# Mutating a minibinder against HypC

The target, hydrogenase expression/formation protein HypC from Methanocella: MCLAVLAQLKEIKEGNIAVADFGGLTQEVRLDLLEEPKIDDWVLVHTGFAIQVVDEKEAMEMKKVLDEVAAINEEMDNART

The starting 77-residue minibinder: PSAAERIIEELFGPALHSSEPARLFGRAFLNVARSDSLALRRRVWELFRRLFPGSDEVFRSFAEFDRFLERIRRAMQ

Predicted starting complex, target first:
Amino acid sequence: MCLAVLAQLKEIKEGNIAVADFGGLTQEVRLDLLEEPKIDDWVLVHTGFAIQVVDEKEAMEMKKVLDEVAAINEEMDNART
Amino acid sequence: PSAAERIIEELFGPALHSSEPARLFGRAFLNVARSDSLALRRRVWELFRRLFPGSDEVFRSFAEFDRFLERIRRAMQ
Repeated sequence: MCLAVLAQLKEIKEGNIAVADFGGLTQEVRLDLLEEPKIDDWVLVHTGFAIQVVDEKEAMEMKKVLDEVAAINEEMDNART
Repeated sequence: PSAAERIIEELFGPALHSSEPARLFGRAFLNVARSDSLALRRRVWELFRRLFPGSDEVFRSFAEFDRFLERIRRAMQ
């Protein structure tokens, strides 16, 4: 699978491990590829590794995409009632 | 899960298909696969590409995405 997924670091643990929030799902991810990961950083995750930090502005634009998808779903679900 | 839902879960993989992005896009794929609206299919494709940077390698064109939606539509029948 080629998809990378946006997550936010919620806890930094020993051994270059972090707890990351994928929007309702949390999982441990490896930080070995990042230089200075911090709590609350937004990251792209691929195959269990955080591969890059995404700045907050870009992360908020990505979250707006999710809001737009949710709105489409509500609109289409309502049209079927 | 239904046959259509299994197709969508394969796209995201076992680690991610329960995540909020996968659930939202999975629902959207089901919704637009049933729709006659080409514009709505294109909008969902554009949103998918904006959120998932690697998606350009998964669906290299709208035509590939549209064919994926047709697989989903047929699986819903």

The site combined a target helix, spanning Glu61 to Arg80, with a patch of loops and strands bearing Leu3, Val5, Phe22 and Gln27. The binder's third and fourth helices lay against the target helix, while its Phe12, Phe48 and Phe52 gathered around target Leu3. All structures and changes in binding described here were predicted by computation, not measured. Each step mutated the reference, meaning the best design so far, and residues belong to the binder unless assigned to the target.

1. Leu47Glu and Phe52Tyr had a strongly negative predicted effect. Leu47, in the fourth helix, had rested on target Val65, Glu68 and Val69, and the loop residue Phe52 on target Leu3 and Val5. The variant could not be placed reliably. A carboxylate between two valines and beside another glutamate was a plausible cause, though the tyrosine may have contributed.

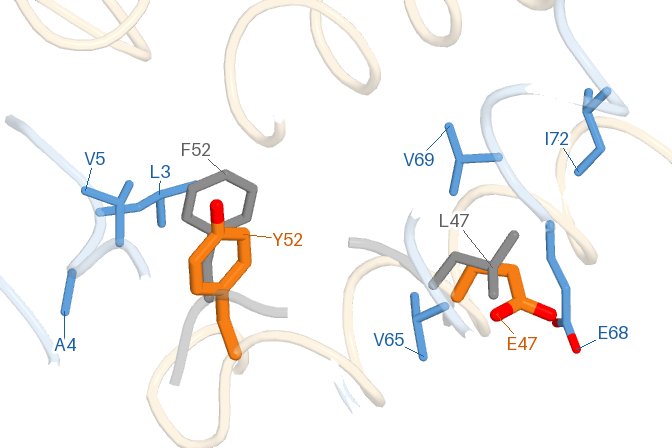
Leu47Glu and Phe52Tyr near target Leu3, Val5, Val65, Glu68 and Val69, with old side chains gray, new ones orange and target residues blue. In every panel, a dashed line is a polar contact in that particular model; the text counts only contacts that most of the models share.

2. For Leu47Ile with Pro53Ile, the predicted effect was also strongly negative. Pro53 had only grazed target Ala4 and Leu44, and no dependable new pose emerged. Isoleucine kept position 47 hydrophobic, so its branching, or the loss of proline's constraint on the loop, may have mattered.

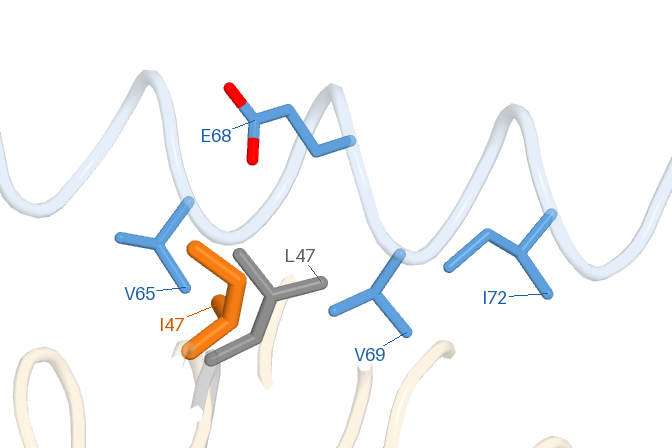
Leu47Ile overlaid on the earlier pose, beside target Val65, Glu68, Val69 and Ile72.

3. Phe12Gly and Arg27Tyr produced a large negative change in predicted binding and left the pose uncertain. Glycine removed the first helix's ring from target Leu3. In the third helix, Arg27 had lain against target Asn73 and formed a salt bridge with target Asp77, which a neutral tyrosine could not reproduce.

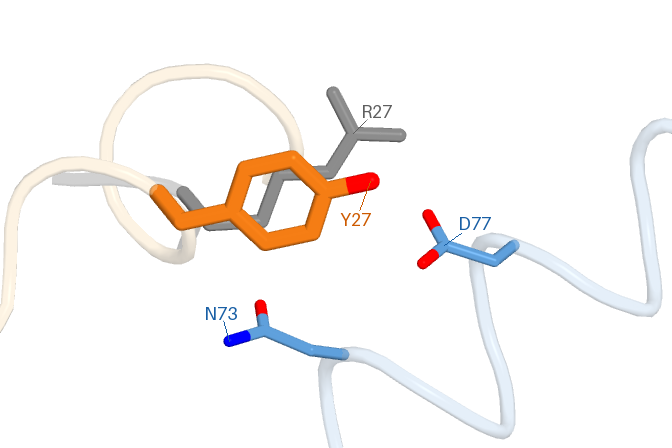
Arg27Tyr overlaid on the earlier pose, beside target Asn73 and Asp77.

4. Ser18Ile and Pro21Ala had a strongly positive predicted effect, and this design became the reference. Ser18, in the second helix, had lacked a steady partner, whereas isoleucine packed against target Phe22 and Gln27. Ala21 retained proline's contact with target Leu66. Added hydrophobic burial and a more regular start to the third helix could both have helped.

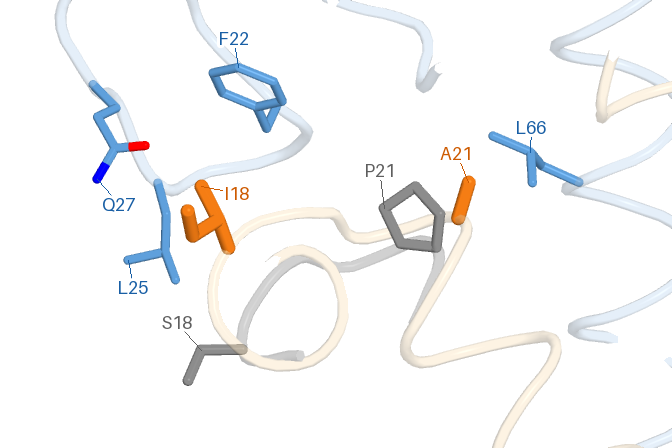
Ser18Ile and Pro21Ala with target Phe22, Leu25, Gln27 and Leu66.

5. With Ile18Gln and Asn31Lys, the prediction was strongly negative. Polar Gln18 left target Phe22 and Gln27 and only brushed target Leu25. Lys31, in the third helix, stayed on target Asn73 and Met76 and turned a hydrogen bond with target Asp77 into a salt bridge. Some starting contacts returned, but Ala21 lost target Leu66, suggesting a shift that the new charge pair could not offset.

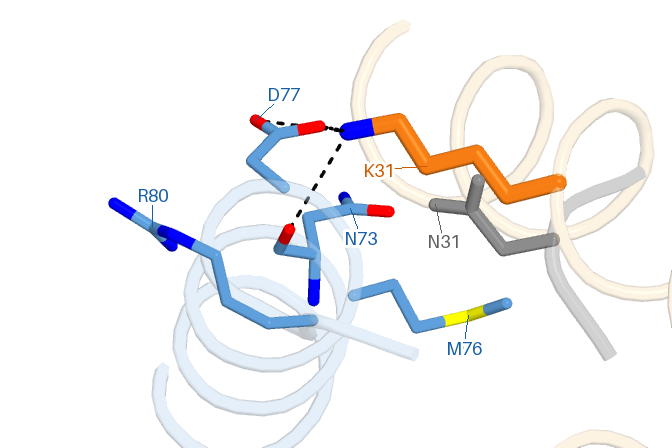
Asn31Lys with target Asn73, Met76, Asp77 and Arg80.

6. Ala21Ile with Arg34Asp gave a large negative predicted effect. Ile21 still touched target Leu66, but Asp34 scarcely reached target Arg80, against which Arg34 had packed from the third helix despite their like charges. Leu24 also lost target Leu66, and Leu40 lost target Met76. Extra bulk at 21 or shorter reach at 34 may have loosened the fit.

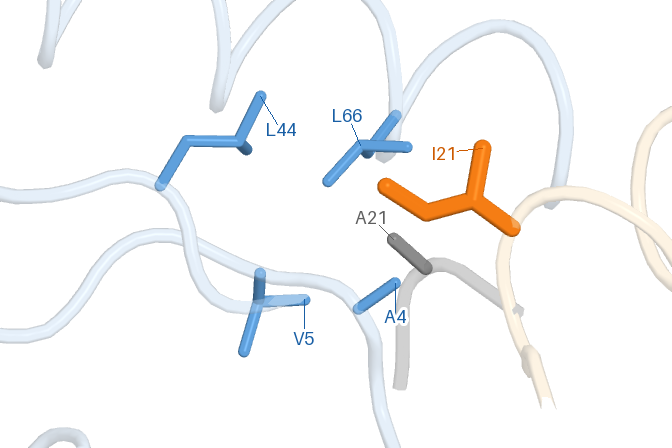
Ala21Ile with target Ala4, Val5, Leu44 and Leu66.

7. The predicted effect of Ala28Gly and Phe52Tyr was strongly negative. Gly28 kept the backbone hydrogen bond to target Asn73, Tyr52 added target Ala4 to its partners, and Asn31 lost its bond to target Asp77. These modest changes hardly explained the result. Glycine may have destabilized the third helix, or the hydroxyl may have been costly to bury.

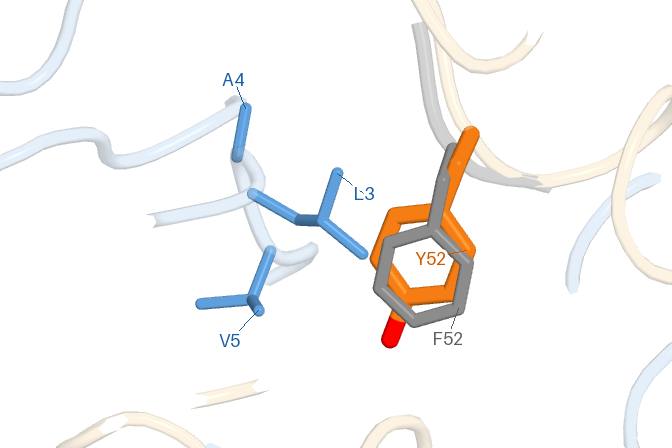
Phe52Tyr with target Leu3, Ala4 and Val5.

8. Glu20Lys and Leu51Gln had a positive predicted effect, and both were carried forward. The contacts offered no explanation: residue 20 kept its backbone hydrogen bond to target Phe22 and its packing on target Gly23, while residue 51, in the fourth helix, stayed on target Met62 and Leu66. Lysine may simply have suited the target's net negative charge.

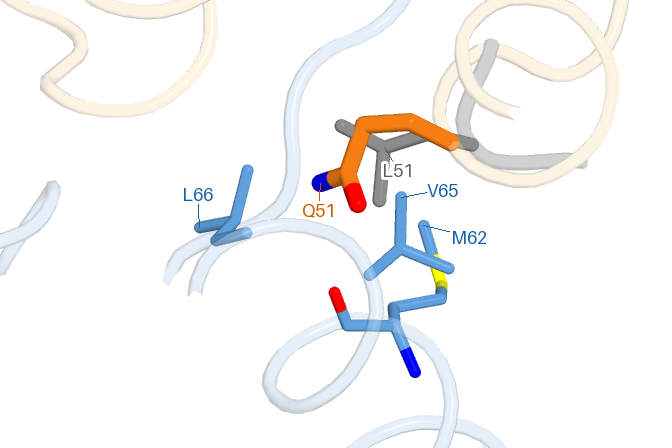
Leu51Gln with target Met62, Val65 and Leu66.

9. Lys20Glu and Ala21Pro, both returns to starting residues, were strongly negative in the prediction. Glu20 held the backbone bond to target Phe22 but stopped packing on target Gly23, and Pro21 still met target Leu66. This supported lysine and alanine as a pair at the start of the third helix, without separating their contributions.

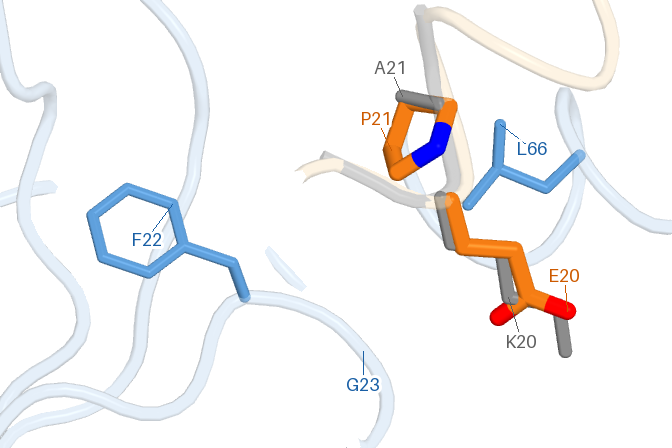
Lys20Glu and Ala21Pro with target Phe22, Gly23 and Leu66.

10. Arg34Glu and Ser55Phe brought a large negative predicted change, with no trustworthy pose. Glutamate might have been expected to attract target Arg80, but it replaced an arginine that already packed there. Ser55 had only skimmed target Leu3, and its loop may not have accommodated a bulky ring.

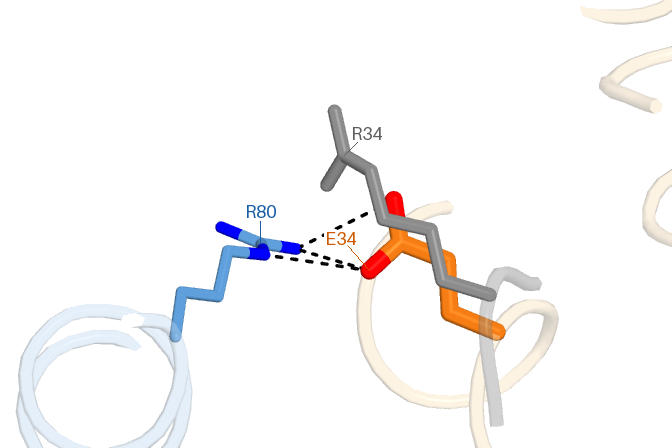
Arg34Glu with target Arg80.

11. For Phe12Arg and His17Arg, the predicted effect was strongly negative, and the binder's position became uncertain. His17, in the second helix, had made just a glancing contact with target Leu25. The likelier cost was exchanging the ring on target Leu3 for a charged group, consistent with the removal of that ring in step 3.

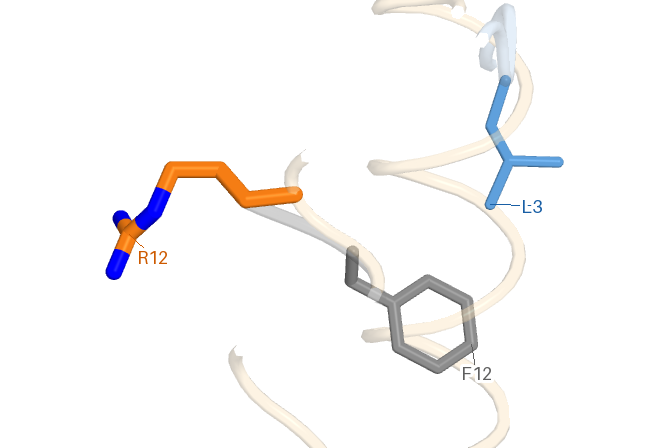
Phe12Arg overlaid on the earlier pose, beside target Leu3.

12. Ile18Leu and Arg27Gln had a large negative predicted effect. Ile18 had covered target Phe22, Leu25 and Gln27, whereas leucine found no steady partner. Binder Gln27 lost target Asn73 and the salt bridge to target Asp77, barely reaching target Leu3 instead. Lys20 and Gln51 lost contacts too, suggesting that altered shape or lost charge had displaced the binder.

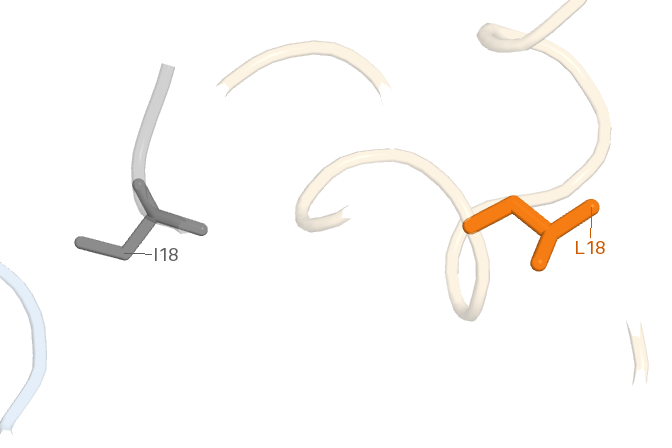
Ile18Leu with the old binder overlaid on the new pose and no target residues drawn.

13. The prediction for Arg23Val with Pro53Ile was strongly negative. Position 23 lost only a faint contact with target Leu25, and Ile53 packed on target Leu44 as proline had, so the contacts explained little. Valine's poor helix propensity, the lost positive charge or a looser loop could have been responsible.

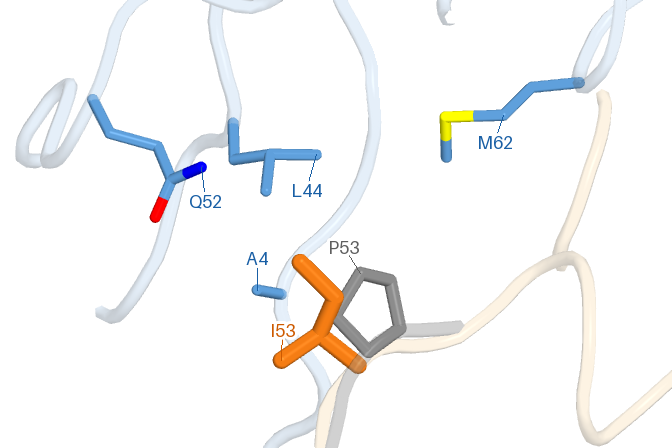
Pro53Ile with target Ala4, Leu44, Gln52 and Met62.

14. Leu24Tyr and Gln51Phe were about neutral in predicted effect, and the reference stood. In the third helix, Tyr24 preserved leucine's contacts with target Leu66, Ala70 and Asn73. Phe51 kept target Met62 and exchanged target Leu66 for Val65. Both rings seemed to fit, although Phe25 lost target Val65 and Phe52 lost target Val5.

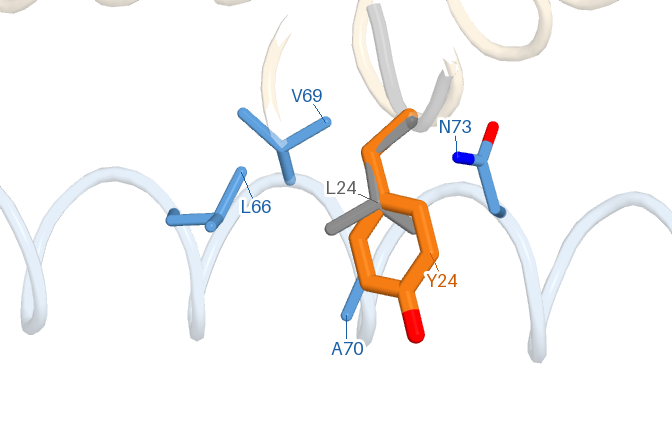
Leu24Tyr with target Leu66, Val69, Ala70 and Asn73.

15. With Arg34Asp and Arg43Tyr, the predicted effect was strongly negative. Arg34 had lain against target Arg80, while Arg43, in the fourth helix, had lightly touched target Ile72. No reliable pose remained to inspect, but removing two positive charges and adding a negative one probably suited this acidic target poorly.

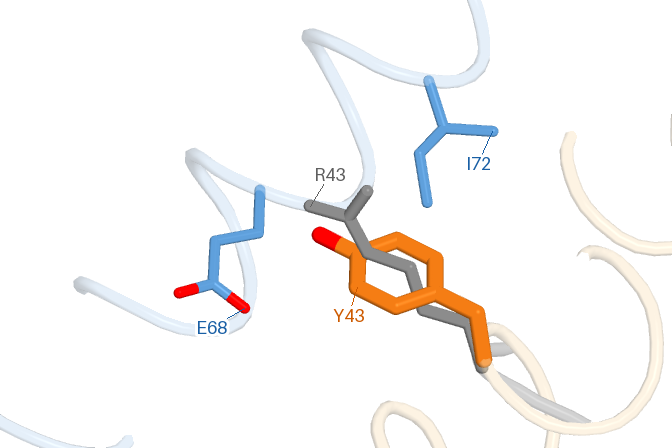
Arg43Tyr overlaid on the earlier pose, beside target Glu68 and Ile72.

16. Arg34Asp paired with Ser55Val likewise gave a large negative prediction and no settled pose. Ser55 had been marginal to the contact with target Leu3. Every variant with an acid at 34 had now fared badly, which pointed to a role for the arginine, although each had carried another mutation.

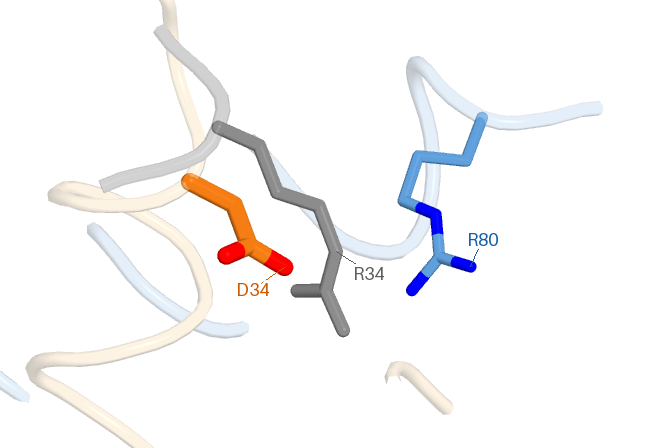
Arg34Asp overlaid on the earlier pose, beside target Arg80.

17. Arg27His and Ala28Glu had a strongly negative predicted effect, and the binder adopted a different pose. His27 left target Asn73 and Asp77 and just grazed target His46. Glu28 left target Asn73 to pack on target Leu3 and Ala4, hydrogen bonding to the latter's backbone. The original arrangement may have needed the salt bridge, a small residue at 28, or both.

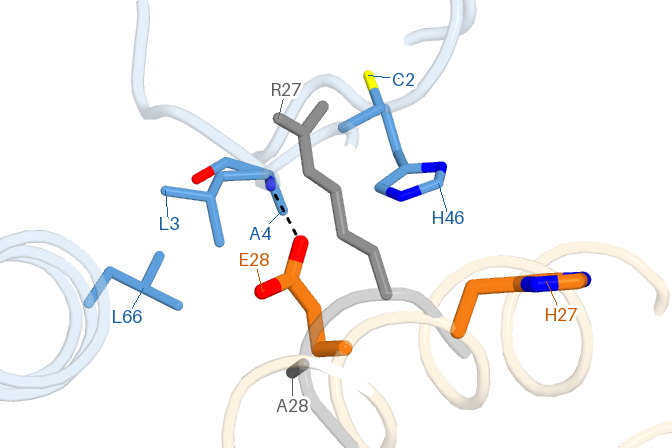
Ala28Glu and Arg27His near target Leu3, Ala4 and His46, with the old binder overlaid on the new pose.

18. For Leu11Val and Leu24Glu, the predicted effect was positive, and both were kept. Glu24 retained the packing on target Leu66 and Ala70 and the backbone bond to target Asn73, and gained a further hydrogen bond to that asparagine. Its methylenes apparently stood in for leucine while its tip accepted the bond. In the first helix, the shorter Val11 largely withdrew from target Met1 and Leu3, perhaps making room for Val58, which now packed on that leucine. Phe25 and Gln51 gave up some packing on the target helix.

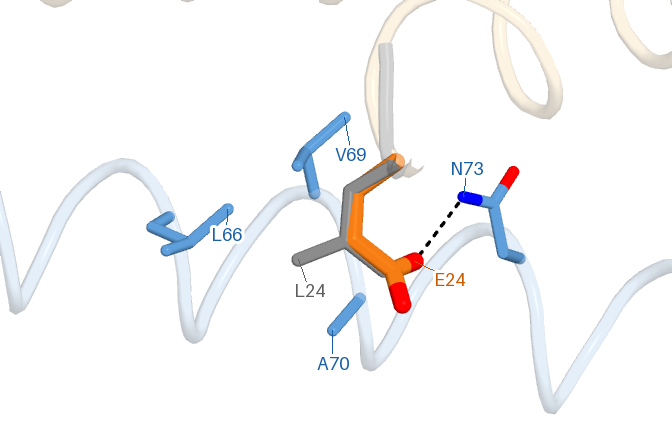
Leu24Glu with target Leu66, Val69, Ala70 and Asn73.

The best design overall came from step 18: PSAAERIIEEVFGPALHISKAAREFGRAFLNVARSDSLALRRRVWELFRRQFPGSDEVFRSFAEFDRFLERIRRAMQ

It carried Leu11Val, Ser18Ile, Glu20Lys, Pro21Ala, Leu24Glu and Leu51Gln. Their combined predicted effect relative to the start was strongly positive, and the interface was modelled with confidence.

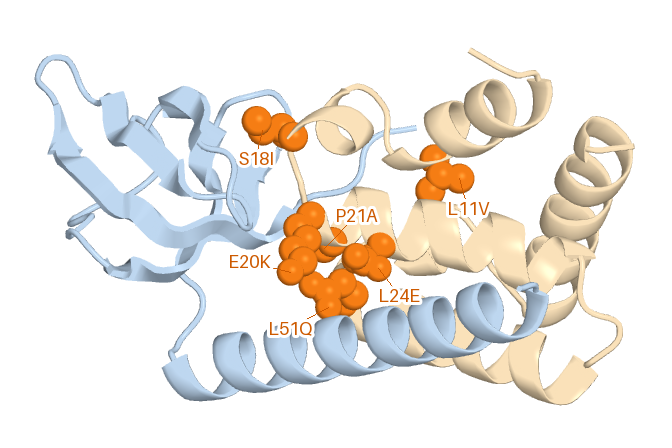
The final complex, with the target pale blue, the binder pale orange and side chains that differ from the start as orange spheres.

Because mutations came in pairs, preferences at single positions remained inferences. On the target's loops and strands, the predictions favored hydrophobic cover: Phe12, Phe48, Phe52 and Val58 around target Leu3, Ile18 on target Phe22, and Pro53 on target Leu44. They also favored Lys20 beside a small Ala21, which faced target Leu66.

Along the target helix, the favored design set nonpolar Phe25 and Leu47 on target Val69, and Leu40 on target Met76. Glu24, Asn31 and the backbone of Ala28 hydrogen bonded to target Asn73, while Arg27, Arg43 and Arg50 paired with target Asp77, Glu68 and Glu61, respectively. Positions 24 and 51 accepted both polar and aromatic side chains. The predictions disfavored designs that put acids at 28, 34 or 47, enlarged Ala21, added a hydroxyl to Phe52, or replaced Phe12, Ile18, Arg27 or Pro53.